Client: The surface in question lies on a MoaD/ThiS family protein from Nitrososphaerota. The binder covers one face of its β-strands, the loops beside them and part of its C-terminal tail. Here are the two chains I start from.
Target sequence: MRVSLRFIPGSAAKLLGFSSLEVLDLPDRSSYGSLVKLLDERFKASSGSSGESILDHFMLLIGGEPILKKLDQEIDPREEVKVIMLALGG
Starting binder sequence: SEEKYQPISDEEFEELVEALEEFVASVKGTKEEISSFKEQLLKLLRAYSKKQVKRLLKAIKKRIRKRKGLSEEKKKRALALLDEILKEI
What holds them together at the outset?

Consultant: Two binder helices do most of the work. On the first, Glu12 hydrogen-bonds to the backbone of the target's Gly10, Glu15 forms a salt bridge with the target's Arg6, and Leu16 and Phe23 pack on the strands, Phe23 against the target's Met59, Leu61 and Pro66. On the second, Lys43, Leu44 and Ala47 lie along the target's Met59, Ile84, Leu86 and Ala87. Any effect on binding discussed here is a computed prediction, as are the structures themselves; nothing has been measured.

Client: Trial 1 is Q6W/Q40F/R46W. What do those residues do beforehand?

Consultant: The binder's Gln6, in the loop before the first helix, packs on the target's Pro9. Gln40 and Arg46, on the second helix, only graze the target. Together the changes are predicted to destabilize the complex strongly, so the starting design stays the best. Trp6 spreads over the target's Pro9, Ser11, Ala12, Leu15, Met85 and Leu88, Phe40 packs on Met59 and Trp46 on Ala87. Yet the binder's Leu44 loses its packing on Met59 and Ile84. Perhaps the bulky aromatics cost more in displaced neighbors than they bring in new contact.

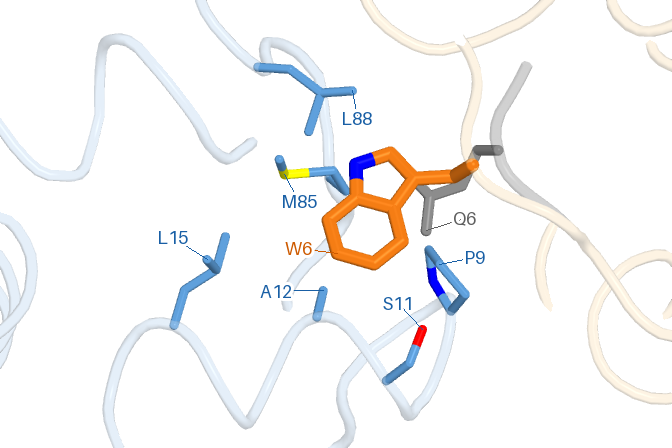
Close-up of Q6W, old side chain gray and new one orange, with the target's Pro9, Ser11, Ala12, Leu15, Met85 and Leu88 in blue. Each close-up shows one of several predicted models, with close polar atoms joined by dashes; the text goes by what most predictions agree on, which may be fewer bonds.

Client: Trial 2 turns to the second helix with K43N/A47K. What is at stake there?

Consultant: The binder's Lys43 packs on the target's Leu86 and shares a backbone-to-backbone hydrogen bond with Ala87, while Ala47 packs on that same Ala87. The pair is predicted to be severely damaging and is not kept. The model gives no trustworthy placement for this variant, so new contacts can't be read. One possible factor is that Lys47 brings a charge to a spot where a small nonpolar side chain had been packing.

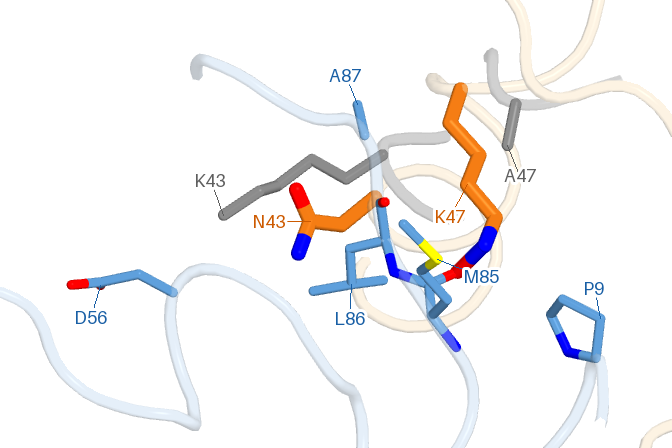
Close-up of K43N/A47K, with the target's Pro9, Asp56, Met85, Leu86 and Ala87.

Client: Trial 3 is Q40R/L41Q/R46I, also on the second helix. Were these residues doing much?

Consultant: Very little directly: the binder's Gln40 grazes the target's Met59, Pro66 and Leu86, Leu41 grazes Met59, and Arg46 grazes Ala87. Even so, a large loss of stability is predicted, and the starting design remains the best. Arg40 and Ile46 settle on nothing in the target, and Gln41 still only brushes Met59. Nearby, Lys43 loses its backbone hydrogen bond and Leu44 its packing on Ile84. The contacts don't show which change is responsible.

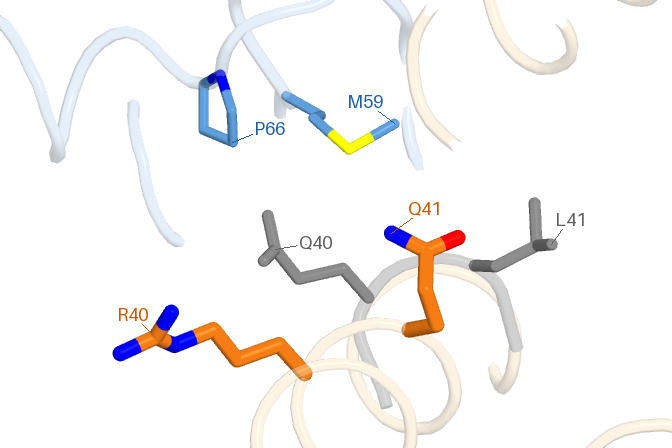
Close-up of Q40R/L41Q, with the target's Met59 and Pro66.

Client: Trial 4 combines L16Y/F23V on the first helix with R46K on the second. What do the originals touch?

Consultant: The binder's Leu16 packs on the target's Ile8 and Ile84, Phe23 on Met59, Leu61 and Pro66, and Arg46 just grazes Ala87. The complex is predicted to be less stable with these changes, and they are dropped. Tyr16 does gain a hydrogen bond to the backbone of Met85 and packs on Ile8, Pro9 and Ile84, and Lys46 packs on Ala87. Val23, however, keeps only Leu61. A likely contributor is the smaller size of valine, which covers less of the nonpolar patch than phenylalanine.

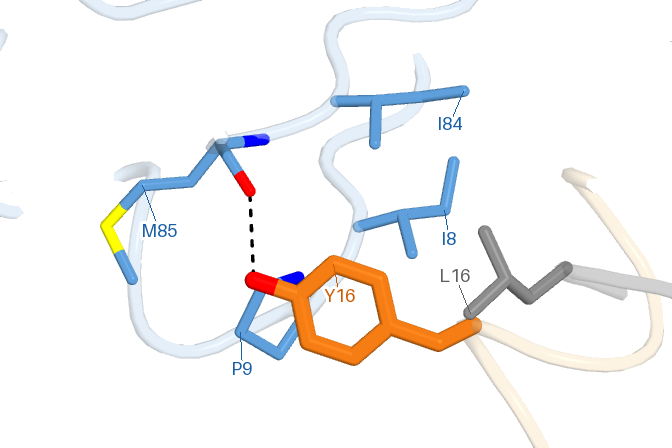
Close-up of L16Y, with the target's Ile8, Pro9, Ile84 and Met85.

Client: Trial 5 is Q6S/S26T/Y48V. Where do these sit?

Consultant: Gln6 is in the binder's first loop, on the target's Pro9. Ser26, on the first helix, hydrogen-bonds to the backbone of the target's Gly64, and Tyr48, in the loop after the second helix, lightly touches Pro9. The set is predicted to be highly damaging, and the best design so far is unchanged. Thr26 keeps the hydrogen bond to Gly64, but Ser6 and Val48 have no steady contact and the binder shifts on the surface. Serine may simply be too short to replace glutamine's packing on Pro9.

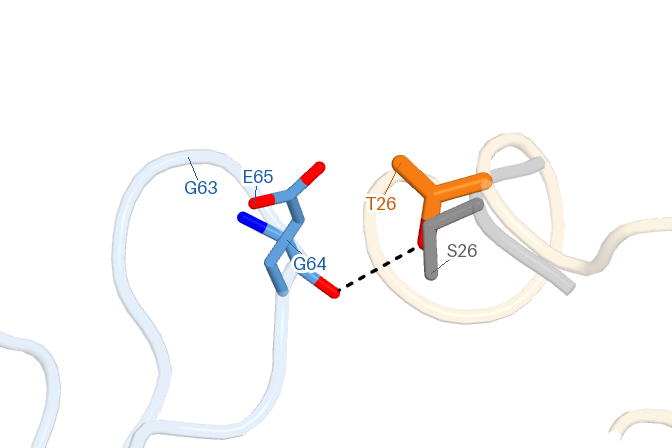
Close-up of S26T, with the target's Gly63, Gly64 and Glu65.

Client: Trial 6 puts E12W/E15Y/F23I along the first helix. What would be replaced?

Consultant: Three well-engaged binder residues: Glu12, packed on the target's Pro9 and hydrogen-bonded to the backbone of Gly10; Glu15, in its salt bridge with Arg6; and Phe23, on Met59, Leu61 and Pro66. The prediction is a destabilized complex, so none of the three is carried forward. The binder takes a different pose, with Trp12 on Met85, Tyr15 hydrogen-bonded to the backbone of Ile8 and Met85, and Ile23 on Met59, Leu61 and Ile84. The new contacts are real ones in the model, but both glutamates' polar links are gone, which may explain part of the loss.

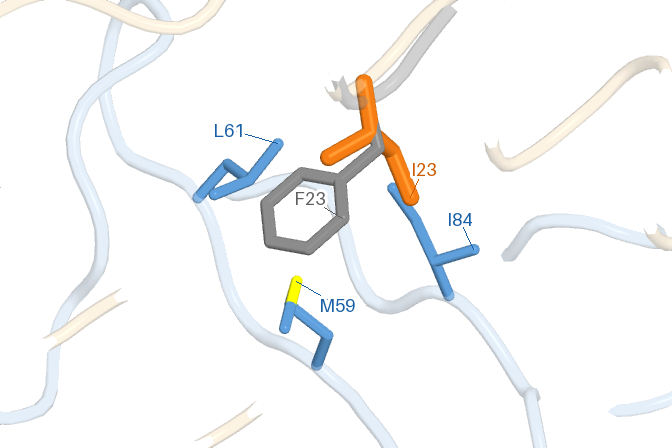
Close-up of F23I, the old binder laid onto the new pose, with the target's Met59, Leu61 and Ile84.

Client: Trial 7 is a smaller set, E15Y/E22Q. What do the two glutamates contribute?

Consultant: The binder's Glu15 pairs with the target's Arg6, and Glu22 packs on Gly63. Swapping both is predicted to be damaging, though not among the most severe losses, and the starting design still leads. Tyr15 hydrogen-bonds to Arg6 and packs on it and on Ile8, while Gln22 stays on Gly63. Since tyrosine is neutral, it can't replace the charge pairing with Arg6, a plausible reason for the drop.

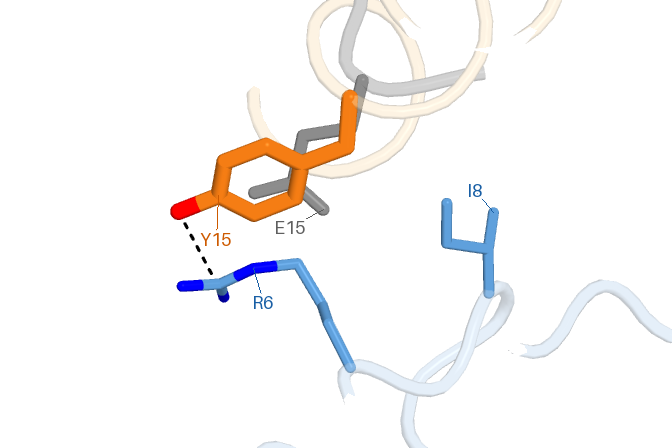
Close-up of E15Y, with the target's Arg6 and Ile8.

Client: Trial 8 is Q6I/E15N/L16Q. What are the starting contacts?

Consultant: The binder's Gln6 is on the target's Pro9, Glu15 is bridged to Arg6, and Leu16 packs on Ile8 and Ile84. With all three replaced, the complex is predicted to lose stability, and the changes are set aside. The pose differs again: Ile6 packs on the terminal Gly90, Asn15 on Pro9 and Gln16 on Leu88. Putting polar glutamine where leucine met two isoleucines probably weakens the nonpolar packing, though its share can't be separated.

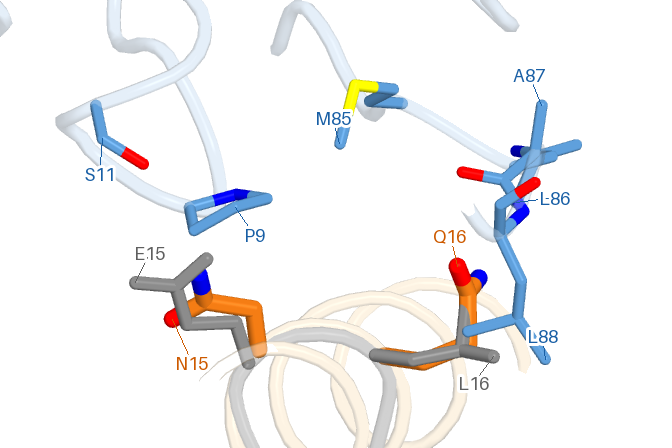
Close-up of E15N/L16Q, the old binder laid onto the new pose, with the target's Pro9, Ser11, Met85, Leu86, Ala87 and Leu88.

Client: Trial 9 takes one residue from each helix, E12R/K43I. What does each do?

Consultant: The binder's Glu12 packs on the target's Pro9 and hydrogen-bonds to Gly10's backbone; Lys43 packs on Leu86 and makes the backbone hydrogen bond to Ala87. A strongly destabilizing effect is predicted, so both originals stay. The variant's placement is too uncertain to read contacts from. Arginine reverses the charge at position 12, which may disturb that site, but the effect of K43I is not isolated.

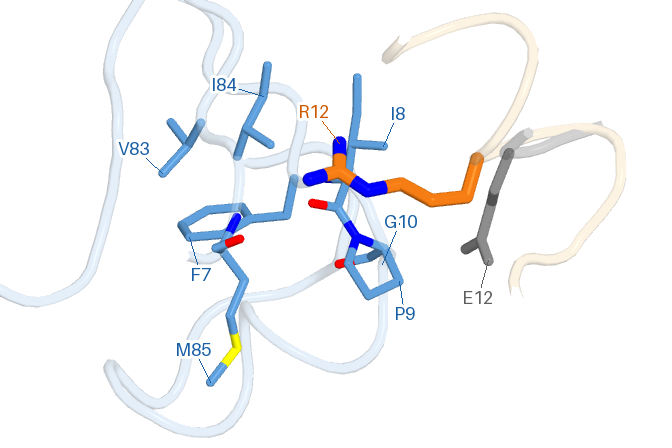
Close-up of E12R, the variant laid onto the earlier design's pose, with the target's Phe7, Ile8, Pro9, Gly10, Val83, Ile84 and Met85.

Client: Trial 10 is E22S/A47F. What does each side chain meet?

Consultant: The binder's Glu22 packs on the target's Gly63, and Ala47 on Ala87. This pair is predicted to be very damaging, and the starting design is still the one to beat. Again the model offers no dependable pose. Phenylalanine is far larger than alanine, so crowding near the target's tail is a reasonable suspicion, not a demonstrated cause.

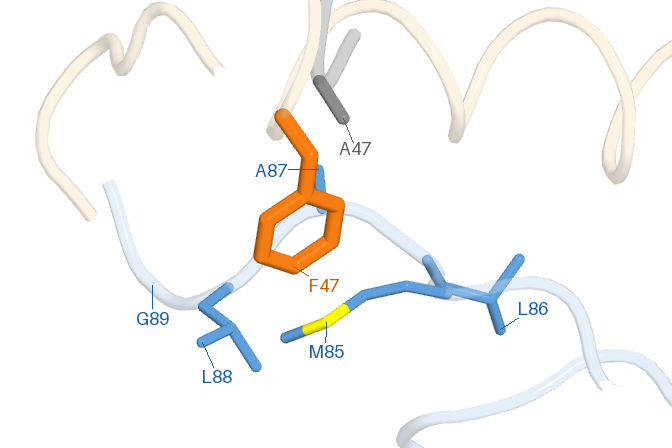
Close-up of A47F, the variant laid onto the earlier design's pose, with the target's Met85, Leu86, Ala87, Leu88 and Gly89.

Client: Trial 11 is L44I/A47N, both on the second helix. What is there now?

Consultant: The binder's Leu44 packs on the target's Met59 and Ile84, and Ala47 on Ala87. The pair is predicted to stabilize the complex, and this variant becomes the best design so far. Ile44 keeps both contacts and adds Leu86. Asn47 stays on Ala87 and gains a hydrogen bond to the backbone of Met85, while Gln6 moves its packing from Pro9 to Met85. Asparagine's polar side chain can form a hydrogen bond that alanine's cannot, a likely part of the gain, though the two changes were not tested apart.

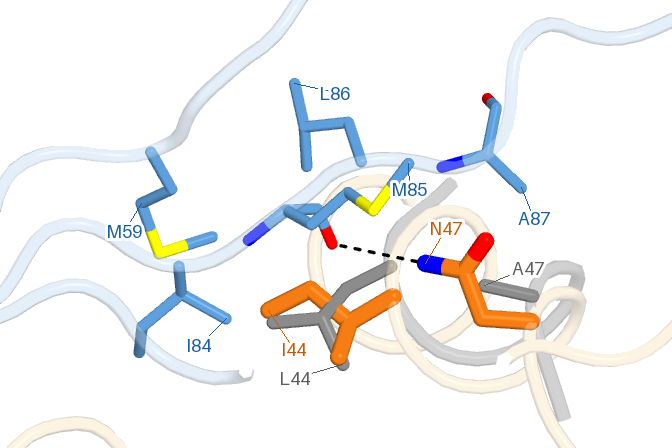
Close-up of L44I/A47N, with the target's Met59, Ile84, Met85, Leu86 and Ala87.

Client: So Ile44 and Asn47 are carried forward. Trial 12 adds E12H/A19D/F23K. What do those three touch?

Consultant: The binder's Glu12 meets the target's Pro9 and Gly10, Ala19 packs on Lys82, and Phe23 fills the patch of Met59, Leu61 and Pro66. The combination is predicted to destabilize the complex severely, and the trial 11 design remains the best. No reliable pose emerges. A charged lysine in place of phenylalanine suits that nonpolar patch poorly, which probably contributes.

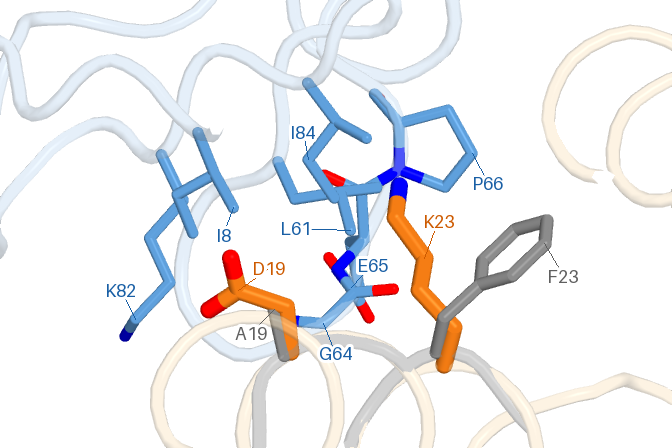
Close-up of A19D/F23K, the variant laid onto the earlier design's pose, with the target's Ile8, Leu61, Gly64, Glu65, Pro66, Lys82 and Ile84.

Client: Trial 13 is E12K/E15R/F23Y. What is being exchanged?

Consultant: The same Glu12 and Phe23 contacts, plus the salt bridge from the binder's Glu15 to the target's Arg6. Heavy damage is predicted, and nothing is kept. The pose is once more too uncertain to interpret. Arg15 would carry the same charge as Arg6, so repulsion could replace attraction there; the other two changes may matter as well.

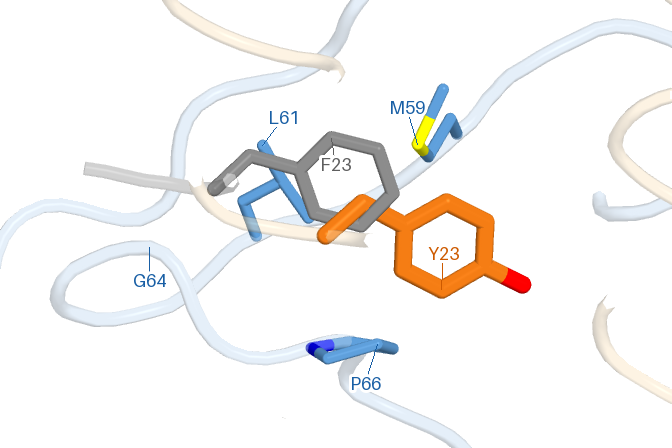
Close-up of F23Y, with the target's Met59, Leu61, Gly64 and Pro66.

Client: Trial 14 is E22D/S26T/K43R. What do these residues do in the best design so far?

Consultant: The binder's Glu22 now only grazes the target's Gly63 and Gly64, Ser26 hydrogen-bonds to Gly64's backbone, and Lys43 has its backbone hydrogen bond with Ala87. The trio is predicted to be advantageous, so all three changes join Ile44 and Asn47 in the new best design. Arg43 keeps the backbone link, packs on Leu86 and gains a hydrogen bond to the backbone of Asp56. Thr26 packs on Gly64 without the earlier hydrogen bond, and Asp22 still makes only light contact. The salt bridge from the binder's Glu33 to the target's Lys69 is lost. Arg43's added contacts are the clearest candidate for the gain, but no variant isolates them.

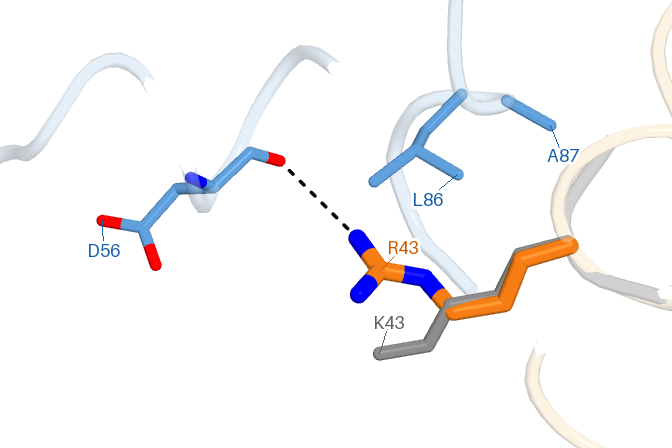
Close-up of K43R, with the target's Asp56, Leu86 and Ala87.

Client: Trial 15 revisits two of those positions with R43K/N47E. What is at risk?

Consultant: The binder's Arg43 has its hydrogen bond to Asp56's backbone, its packing on Leu86 and its backbone link to Ala87; Asn47 has its hydrogen bond to Met85's backbone and its packing on Ala87. Changing both is predicted to weaken the complex greatly, and the trial 14 design stays the best. Lys43 retains only the backbone link. Glu47 packs on Met85, Leu86 and Ala87 but makes no hydrogen bond. Losing both side-chain hydrogen bonds at once fits the outcome.

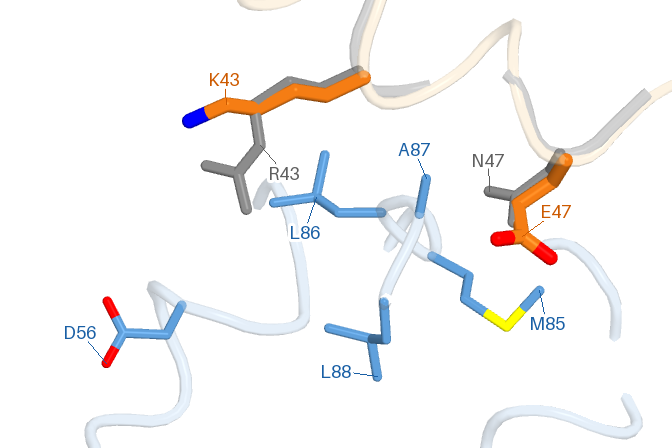
Close-up of R43K/N47E, with the target's Asp56, Met85, Leu86, Ala87 and Leu88.

Client: Trial 16 is Q6I/P7Q, in the loop before the first helix. What do they touch?

Consultant: The binder's Gln6 packs on the target's Met85, and Pro7 barely meets Pro9. The pair is predicted to be tolerated, with stability essentially unchanged, so the best design stays as it was. Ile6 packs on both Pro9 and Met85, while Gln7 has no steady contact. Isoleucine is nonpolar and can pack on these residues, which may be why the swap is neutral.

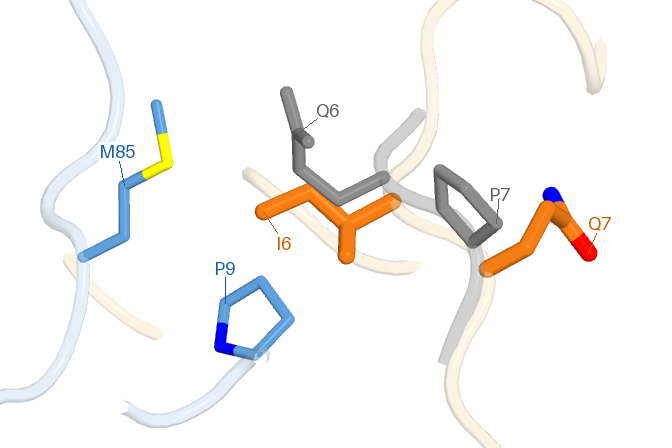
Close-up of Q6I/P7Q, with the target's Pro9 and Met85.

Client: Which design ends up the best, then?

Consultant: The one from trial 14, which carries E22D/S26T/K43R/L44I/A47N relative to the start. It is predicted to form a far more stable complex than the starting design.
Final binder sequence: SEEKYQPISDEEFEELVEALEDFVATVKGTKEEISSFKEQLLRILRNYSKKQVKRLLKAIKKRIRKRKGLSEEKKKRALALLDEILKEI

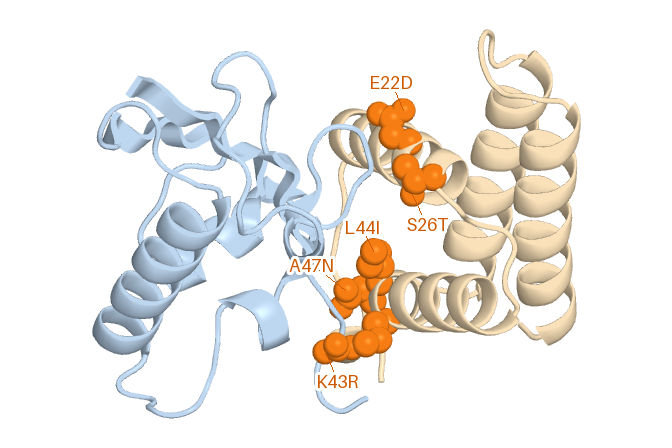
The whole final complex, target pale blue and binder pale orange, with the side chains that differ from the start as orange spheres.

Client: What does this target want from a binder?

Consultant: The predictions favor a first helix with acidic residues at its start and nonpolar ones further along. Glu12 serves the target's Pro9 and Gly10, and Glu15 pairs with Arg6; every set that replaced either one did worse, including those with positive or aromatic side chains. Leu16 suits Ile8 and Ile84, and Phe23 suits Met59, Leu61 and Pro66. Smaller, polar or charged substitutes there appeared only in losing sets, though always with other changes.

On the second helix, position 43 seems to want a long side chain that can hydrogen-bond near Asp56 while packing on Leu86, and arginine does this best. Position 44 wants a branched nonpolar residue against Met59 and Ile84. Position 47 favors a small polar one, asparagine, reaching Met85's backbone; lysine, phenylalanine and glutamate there all came with large predicted losses. Position 6 looks more forgiving, since isoleucine is tolerated alongside P7Q, but tryptophan and serine came in sets that fared badly.

The things to avoid are charge reversal opposite Arg6, charge in the nonpolar patch under Phe23, and bulk beside the tail at position 47. Nearly all of this rests on changes made together, so each lesson is a strong hint for the next design rather than a settled rule.